The target, an acetyl esterase/lipase from Sphingomonadaceae, had this sequence: MIVTSTAWAQTPSDNQHALIGPPQLHALPVTAPTLVEAYGPDPLQIGELRLPAGPGPFPVVMVIHGGCWTKGYETLAGTAPLASALTDKGVATWNIEYRQVGDTRGGWPGTFQDWGAALDHLRVLARTQPLDLKHVVTVGHSAGAHAALWLAARPRLPADSEVRGADPLKVSAAVAIDGPGDLRTLYGFDKDSRMRSRQCGTSTSAT

The starting binder was a nanobody: QVQLQESGGGLVQAGGSLRLSCAASGNIYSMAVAGWYRQAPGKEREFVAAINVVGGTNYADSVKGRFTISRDNAKNTVYLQMNSLKPEDTAVYYCASIAYGYWGQGTQVTVSS

This is the structural model for those sequences.
């Protein structure tokens, strides 16, 4: 019985501390994005912006799906319910797609360049949308948590790094969602919440 | 959910042209990345072309220069213009909501020598 396995056992009384796995995240309602916008010329370089009710400006949560950064595992559709739920709590969400290992020009450096370009595209969105770019949080699910943490550290990369970007947008915090039941919220750079971004590509075959 | 309906398939001689259409209804936002795949008998389904909401495109090497993907956002329709058709292009062609994993029922394209 699908209803009995998800309905009462997953009551969000403790909210972010409830044990919610990926299947239950996919079952949560999805609201239509306020807009969909490209941050680059490849078809996968897009994101979905969801704005909450009210005038803003809103703090922003960039949501990054996982799936081992490998084509065929996960897409932004898997994180759309999470983005919708966060938007219902009064933050703007930027739920991104990106090139992965197996996509044309995916992997290194393309995947990392996409993460950076998607984040920095918030400046373009802020020209017309009520976004508070002084308060930007990255949230990654599973392997996307590695991306969220990396984006917080990206401004420290050398200026000639091919993945840094010219003017990396500063991230206020990074949040890692490390599989079923390990939902955590971080404000500031929190080194103790180290993500076990499983290097699905490095665990057996990618090296 | 999105519903996808392909049309425009048929029989055509080598060197000819066809235009496929994919009409989308329902949750239209899921067509932000849309595309075409094809499956020939005895082969795996393969990528043909993709287009995003602002017209960014990508093509399989085997169809570059011959096929053009386009979209009309006002009609929620995605197109595949197929020119210089070869017998090797014979397949069932599927419209897809790529990021959300929805598929149409497919339309047969047959290219005769």
């Amino acid at each position: 019985m699908i209803v009995t396995s998800t309905a009462w056992a997953q009551t969000p009384s403790d909210n972010q501390h409830a044990l919610i796995g990926p299947p239950q995240l996919h079952a949560l309602p999805v609201t239509a994005p306020t807009l969909v916008e490209a941050y680059g010329p490849d078809p996968l370089q897009i994101g979905e912006l969801r704005l909450p009710a009210g005038p803003g400006p809103f703090p922003v949560v960039m949501v990054i799906h996982g799936g081992c950064w490998t084509k065929g595992y996960e897409t932004l559709a898997g994180t759309a319910p999470l983005a919708s739920a966060l938007t219902d709590k009064g933050v703007a969400t930027w739920n991104i797609e990106y090139r992965q290992v197996g996509d044309t020009r995916g992997g290194w450096p393309g995947t990392f360049q996409d993460w950076g370009a998607a984040l920095d595209h918030l400046r373009v969105l802020a020209r017309t949308q009520p976004l508070d770019l002084k308060h930007v949080v990255t949230v990654g699910h599973s392997a996307g948590a590695h991306a969220a943490l990396w984006l917080a550290a990206r401004p420290r990369l050398p200026a000639d790094s091919e993945v840094r970007g010219a003017d990396p947008l500063k991230v206020s915090a990074a949040v890692a969602i490390d599989g079923p039941g390990d939902l955590r919220t971080l404000y500031g750079f929190d080194k103790d919440s180290r993500m076990r971004s499983r290097q699905c590509g490095t665990s057996t075959s990618a090296t | 959910q999105v519903q996808l309906q392909e049309s425009g398939g048929g029989l055509v001689q080598a060197g000819g042209s066809l235009r496929l259409s994919c009409a989308a209804s329902g949750n239209i936002y899921s067509m932000a990345v849309a595309g075409w795949y094809r499956q020939a008998p005895g082969k795996e389904r393969e990528f043909v072309a993709a287009i995003n909401v602002v017209g960014g495109t990508n093509y399989a090497d085997s169809v570059k220069g011959r096929f053009t993907i386009s979209r009309d956002n006002a009609k929620n329709t995605v197109y595949l213009q197929m020119n210089s058709l070869k017998p090797e292009d014979t397949a069932v062609y599927y419209c897809a909501s790529i990021a959300y994993g929805y598929w149409g029922q497919g339309t047969q394209v047959t290219v005769s020598s």

The site lay mainly along the target's stretch from Ala32 to Glu48, with Thr75, Leu76 and Ala77 alongside. The binder's CDR1 reached Ala32, Pro33, Val36 and Ile46, its CDR2 gathered around Pro43, and its CDR3 met Glu48 and residues 75 to 77. Numbering runs sequentially along each chain, not by an antibody scheme. Every structure and every change in binding here came from computation, not experiment.

## Round 1: positions 33 and 53

Val33Trp + Val53Ser made the binder far less likely to bind, by the model. Val33 had rested against the target's Pro43 and Ile46, while Val53 only grazed Val36. The variant had no reliable placement. Tryptophan may have been too bulky, but the two replacements were not tested apart.

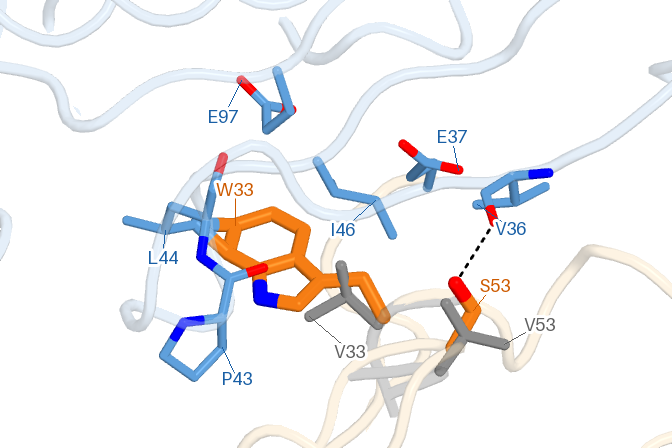
Val33Trp + Val53Ser near the target's Val36, Pro43 and Ile46, with old side chains gray, new ones orange and target residues blue. Throughout, dashed lines are the polar contacts of just the one model drawn; the text goes by what most predictions agree on, which may be fewer bonds.

## Round 2: position 32

With Ala32Arg, predicted binding was much weaker. Arginine kept the alanine's contact with the target's Val36 and added a salt bridge to Glu48, and the binder's Asn52 gained a hydrogen bond to the Pro43 backbone. These gains do not explain the loss; perhaps a long, charged side chain was costly to accommodate here.

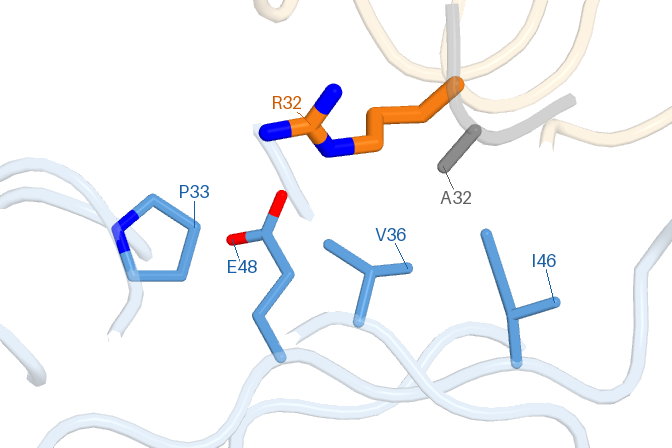
Ala32Arg beside the target's Val36, Ile46 and Glu48.

## Round 3: positions 32 and 99

Ala32Ser + Ala99Ile strengthened predicted binding, and the pair became the best design so far. Serine touched the target's Val36 as alanine had. Isoleucine preserved the backbone hydrogen bond to Thr75 and also reached Leu76 and Glu97. That extra packing is a plausible source of the gain, though neither replacement was isolated.

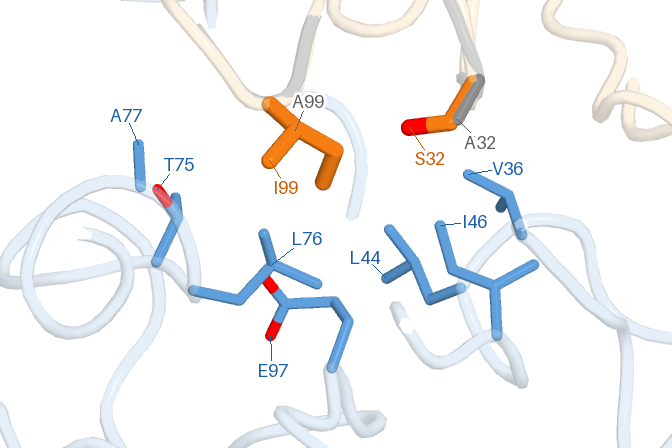
Ala32Ser + Ala99Ile near the target's Val36, Thr75, Leu76 and Glu97, with the old binder laid onto the new pose.

## Round 4: positions 53 and 58

Val53Ile + Asn58Lys left predicted binding about the same and was not kept. Isoleucine sat more fully against the target's Val36, which the binder's Tyr29 now also touched. Lysine stayed against Pro43 and formed a salt bridge with Asp42. However, Tyr29 left the target's Ala32, Val54 left Ala38, and Asn52 lost a hydrogen bond to the Asp42 backbone. Gains and losses may have cancelled.

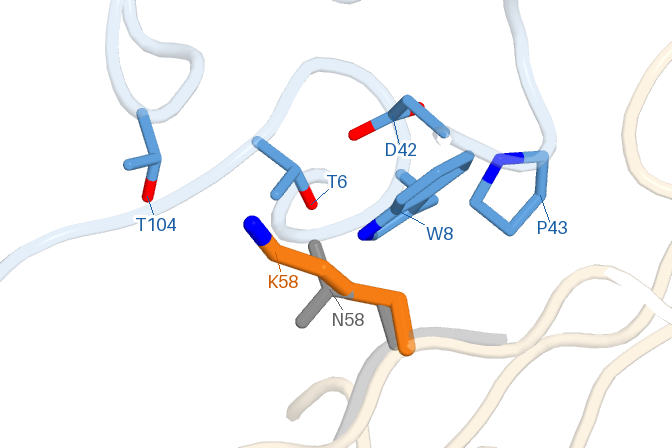
Asn58Lys beside the target's Asp42 and Pro43.

## Round 5: positions 50 and 52

After Ala50Val + Asn52Arg, the design was far less likely to bind, by the model. Both original residues had touched the target's Pro43, and Asn52 had also met Ile46 and hydrogen-bonded to the Asp42 backbone. No dependable pose emerged, suggesting that one or both larger side chains crowded this loop.

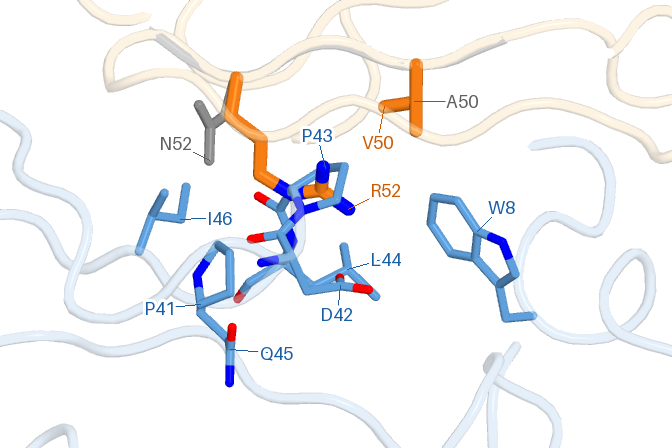
Ala50Val + Asn52Arg near the target's Asp42, Pro43 and Ile46, with the variant laid onto the earlier design's pose.

## Round 6: positions 98 and 99

Ile98Leu + Ile99Thr made no appreciable difference to predicted binding and was set aside. The pose moved, and leucine brushed the target's Thr75, where Ile98 had made no lasting contact. Threonine, branched like isoleucine, retained the backbone bond to Thr75 and the packing against Leu76 and Glu97.

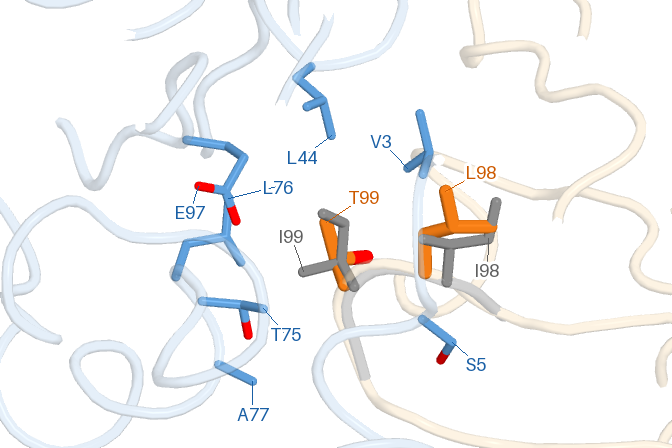
Ile98Leu + Ile99Thr near the target's Thr75, Leu76 and Glu97.

## Round 7: positions 58 and 99

Predicted binding held steady with Asn58Asp + Ile99Val, so the best design so far stood. In a shifted pose, valine made the same contacts as isoleucine. Aspartate still touched the target's Pro43 and gained a hydrogen bond to Thr104, but its negative charge lay close to Asp42, which may have offset that bond.

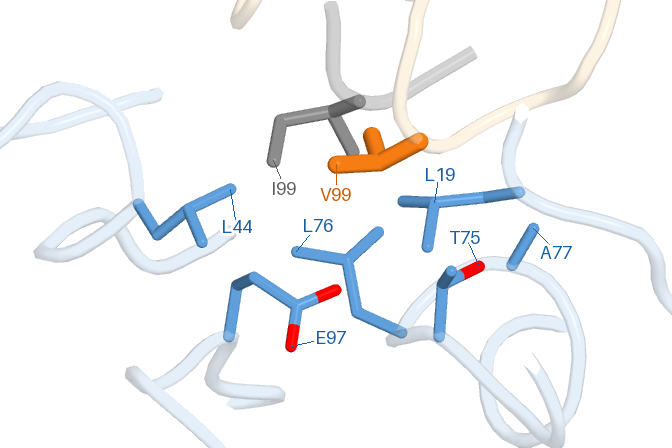
Ile99Val beside the target's Thr75, Leu76 and Glu97.

## Round 8: position 52

Asn52Tyr weakened predicted binding sharply. Asparagine had fitted against the target's Pro43 and Ile46 while bonding to the Asp42 backbone; with tyrosine, the binder could not be placed with any certainty. Together with round 5, this suggested that the position needed a compact polar residue.

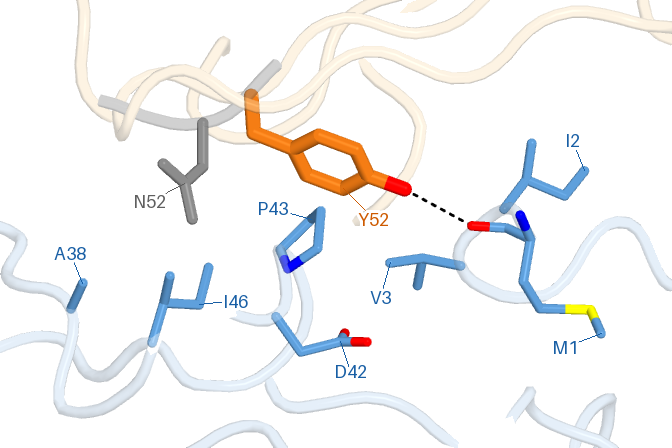
Asn52Tyr near the target's Asp42, Pro43 and Ile46.

## Round 9: position 56

Gly56Glu gave weaker predicted binding. Glycine had only skimmed the target's Pro41 and Pro43. Glutamate leaned against Pro41, but the binder's Asn52 lost its bond to the Asp42 backbone. A negative charge may also have been unwelcome near that acidic residue.

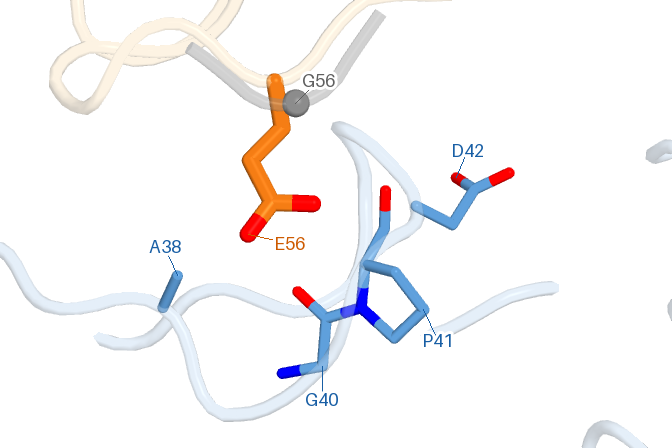
Gly56Glu beside the target's Gly40, Pro41 and Asp42.

## Round 10: positions 50 and 101

By the model, Ala50Arg + Gly101Asp was far less likely to bind. Ala50 had sat against the target's Pro43, and Gly101 had lightly touched Gln16. The variant found no trustworthy pose. Crowding at position 50 would fit round 5 too, but both times another replacement came along.

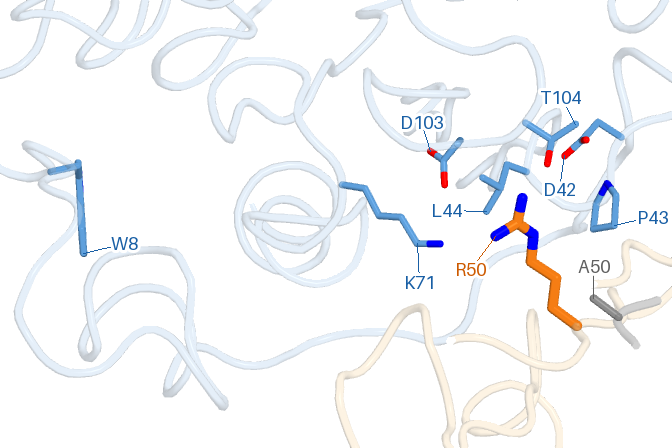
Ala50Arg near the target's Asp42, Pro43 and Leu44.

## Round 11: positions 100 and 102

Tyr100Ser + Tyr102Gln brought a large drop in predicted binding. Tyr100 had laid its ring against the target's Leu76 and Ala77 and hydrogen-bonded to Glu48; serine did neither. Position 102 had no stable contact before or after. The pose shifted, Ser32 left Val36, and Asn52 lost its backbone bond. Losing Tyr100 was the likelier cause.

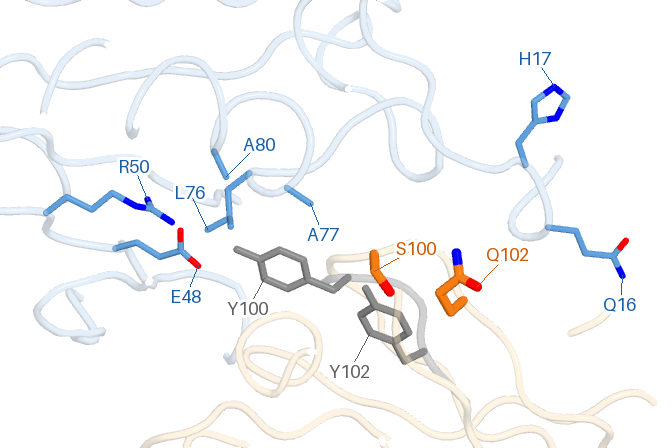
Tyr100Ser + Tyr102Gln near the target's Glu48, Leu76 and Ala77.

## Round 12: position 98

Ile98Leu alone made the design less likely to bind, by the model. As in round 6, leucine just reached the target's Thr75 and the pose moved. So faint a contact does not explain the result, nor why the same replacement was tolerated alongside Thr99.

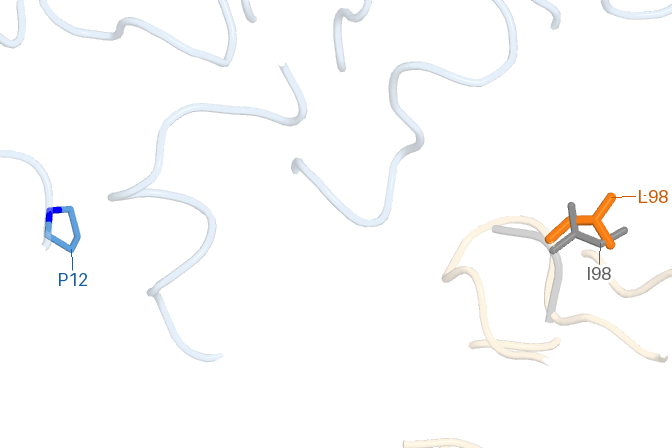
Ile98Leu with the target's Pro12.

## Round 13: positions 30 and 58

Predicted binding was stronger with Ser30Arg + Asn58Lys, which became the best design so far. Position 30 made no persistent contact as either residue. Lysine again kept the target's Pro43 and paired with Asp42, while Asn52 lost its bond to the Asp42 backbone and Val54 left Ala38. The salt bridge may have helped, but it had come with no net gain in round 4, so Lys58 alone cannot be credited.

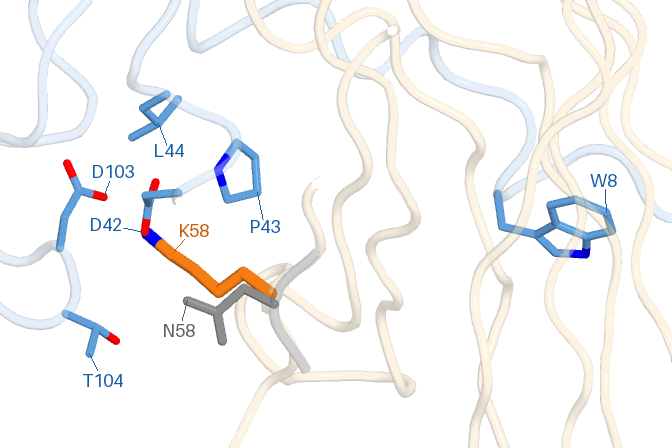
Asn58Lys near the target's Asp42, Pro43 and Thr104.

## Round 14: position 56

Gly56Asn made the binder more likely to bind, by the model, and was carried forward. Where glycine had hardly reached the target, asparagine lay against Pro41 and hydrogen-bonded to the Gly40 backbone, with a shift in pose. Glutamate had also reached Pro41, in an earlier background, so the new bond and the neutral side chain probably made the difference.

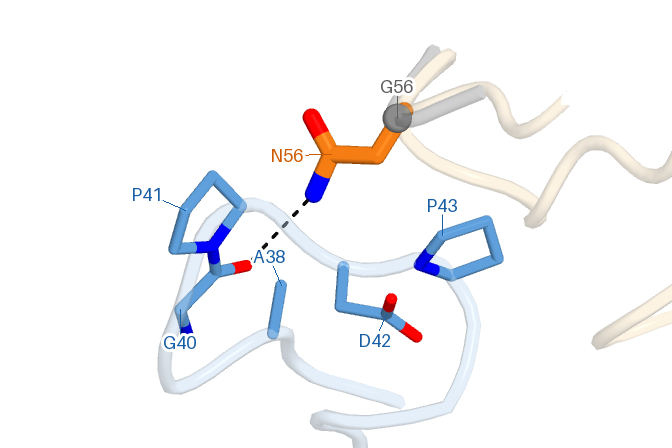
Gly56Asn beside the target's Gly40, Pro41 and Pro43.

## Round 15: positions 29 and 32

Tyr29Ile + Ser32Pro weakened predicted binding and was dropped. Isoleucine met the target's Ala32 and Pro33, as tyrosine had. Serine had by now only grazed Val36 and Ile46, whereas proline pressed against Ile46, and the pose changed. The contacts offer no clear cause, though proline may have constrained CDR1.

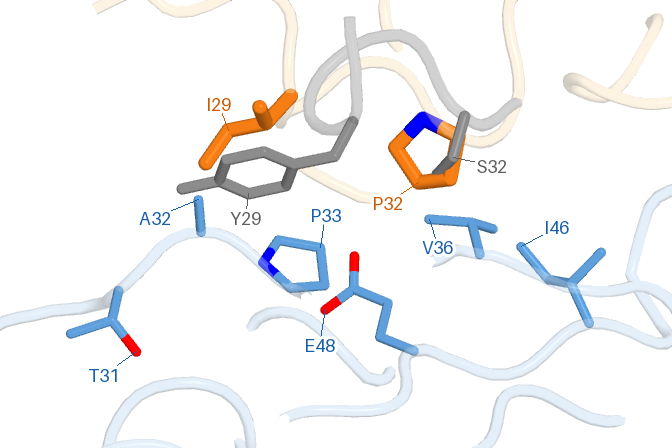
Tyr29Ile + Ser32Pro near the target's Ala32, Pro33 and Ile46, with the old binder laid onto the new pose.

## What the predictions favored

The best design overall came from round 14 and carried Ser30Arg + Ala32Ser + Gly56Asn + Asn58Lys + Ala99Ile: QVQLQESGGGLVQAGGSLRLSCAASGNIYRMSVAGWYRQAPGKEREFVAAINVVGNTKYADSVKGRFTISRDNAKNTVYLQMNSLKPEDTAVYYCASIIYGYWGQGTQVTVSS

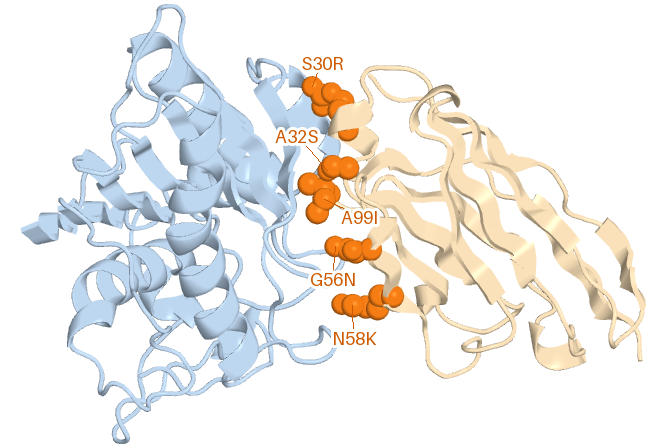
The whole final complex, with the target pale blue, the binder pale orange and side chains that differ from the start as orange spheres.

Its predicted binding was much stronger than the start's, and its interface was modelled with confidence.

Around the target's loop from Gly40 to Pro43, the predictions favored compact residues at binder positions 33, 50 and 52, with Asn52 finally bonding to the Pro43 backbone. They also favored neutral Asn56 for the Gly40 backbone and, less certainly, Lys58 opposite Asp42.

In CDR3, they favored Tyr100 spanning the target's Glu48, Leu76 and Ala77, and a branched residue at 99 against Leu76 and Glu97, its backbone bonded to Thr75. At the edges, the binder's Tyr29 covered the target's Ala32 and Pro33, Val53 met Val36, and Tyr102 met His26.

The predictions argued against arginine at binder position 32, tyrosine at 52, glutamate at 56 and leucine alone at 98. On the evidence of paired replacements, they also discouraged bulk at 33 or 50 and shrinking Tyr100.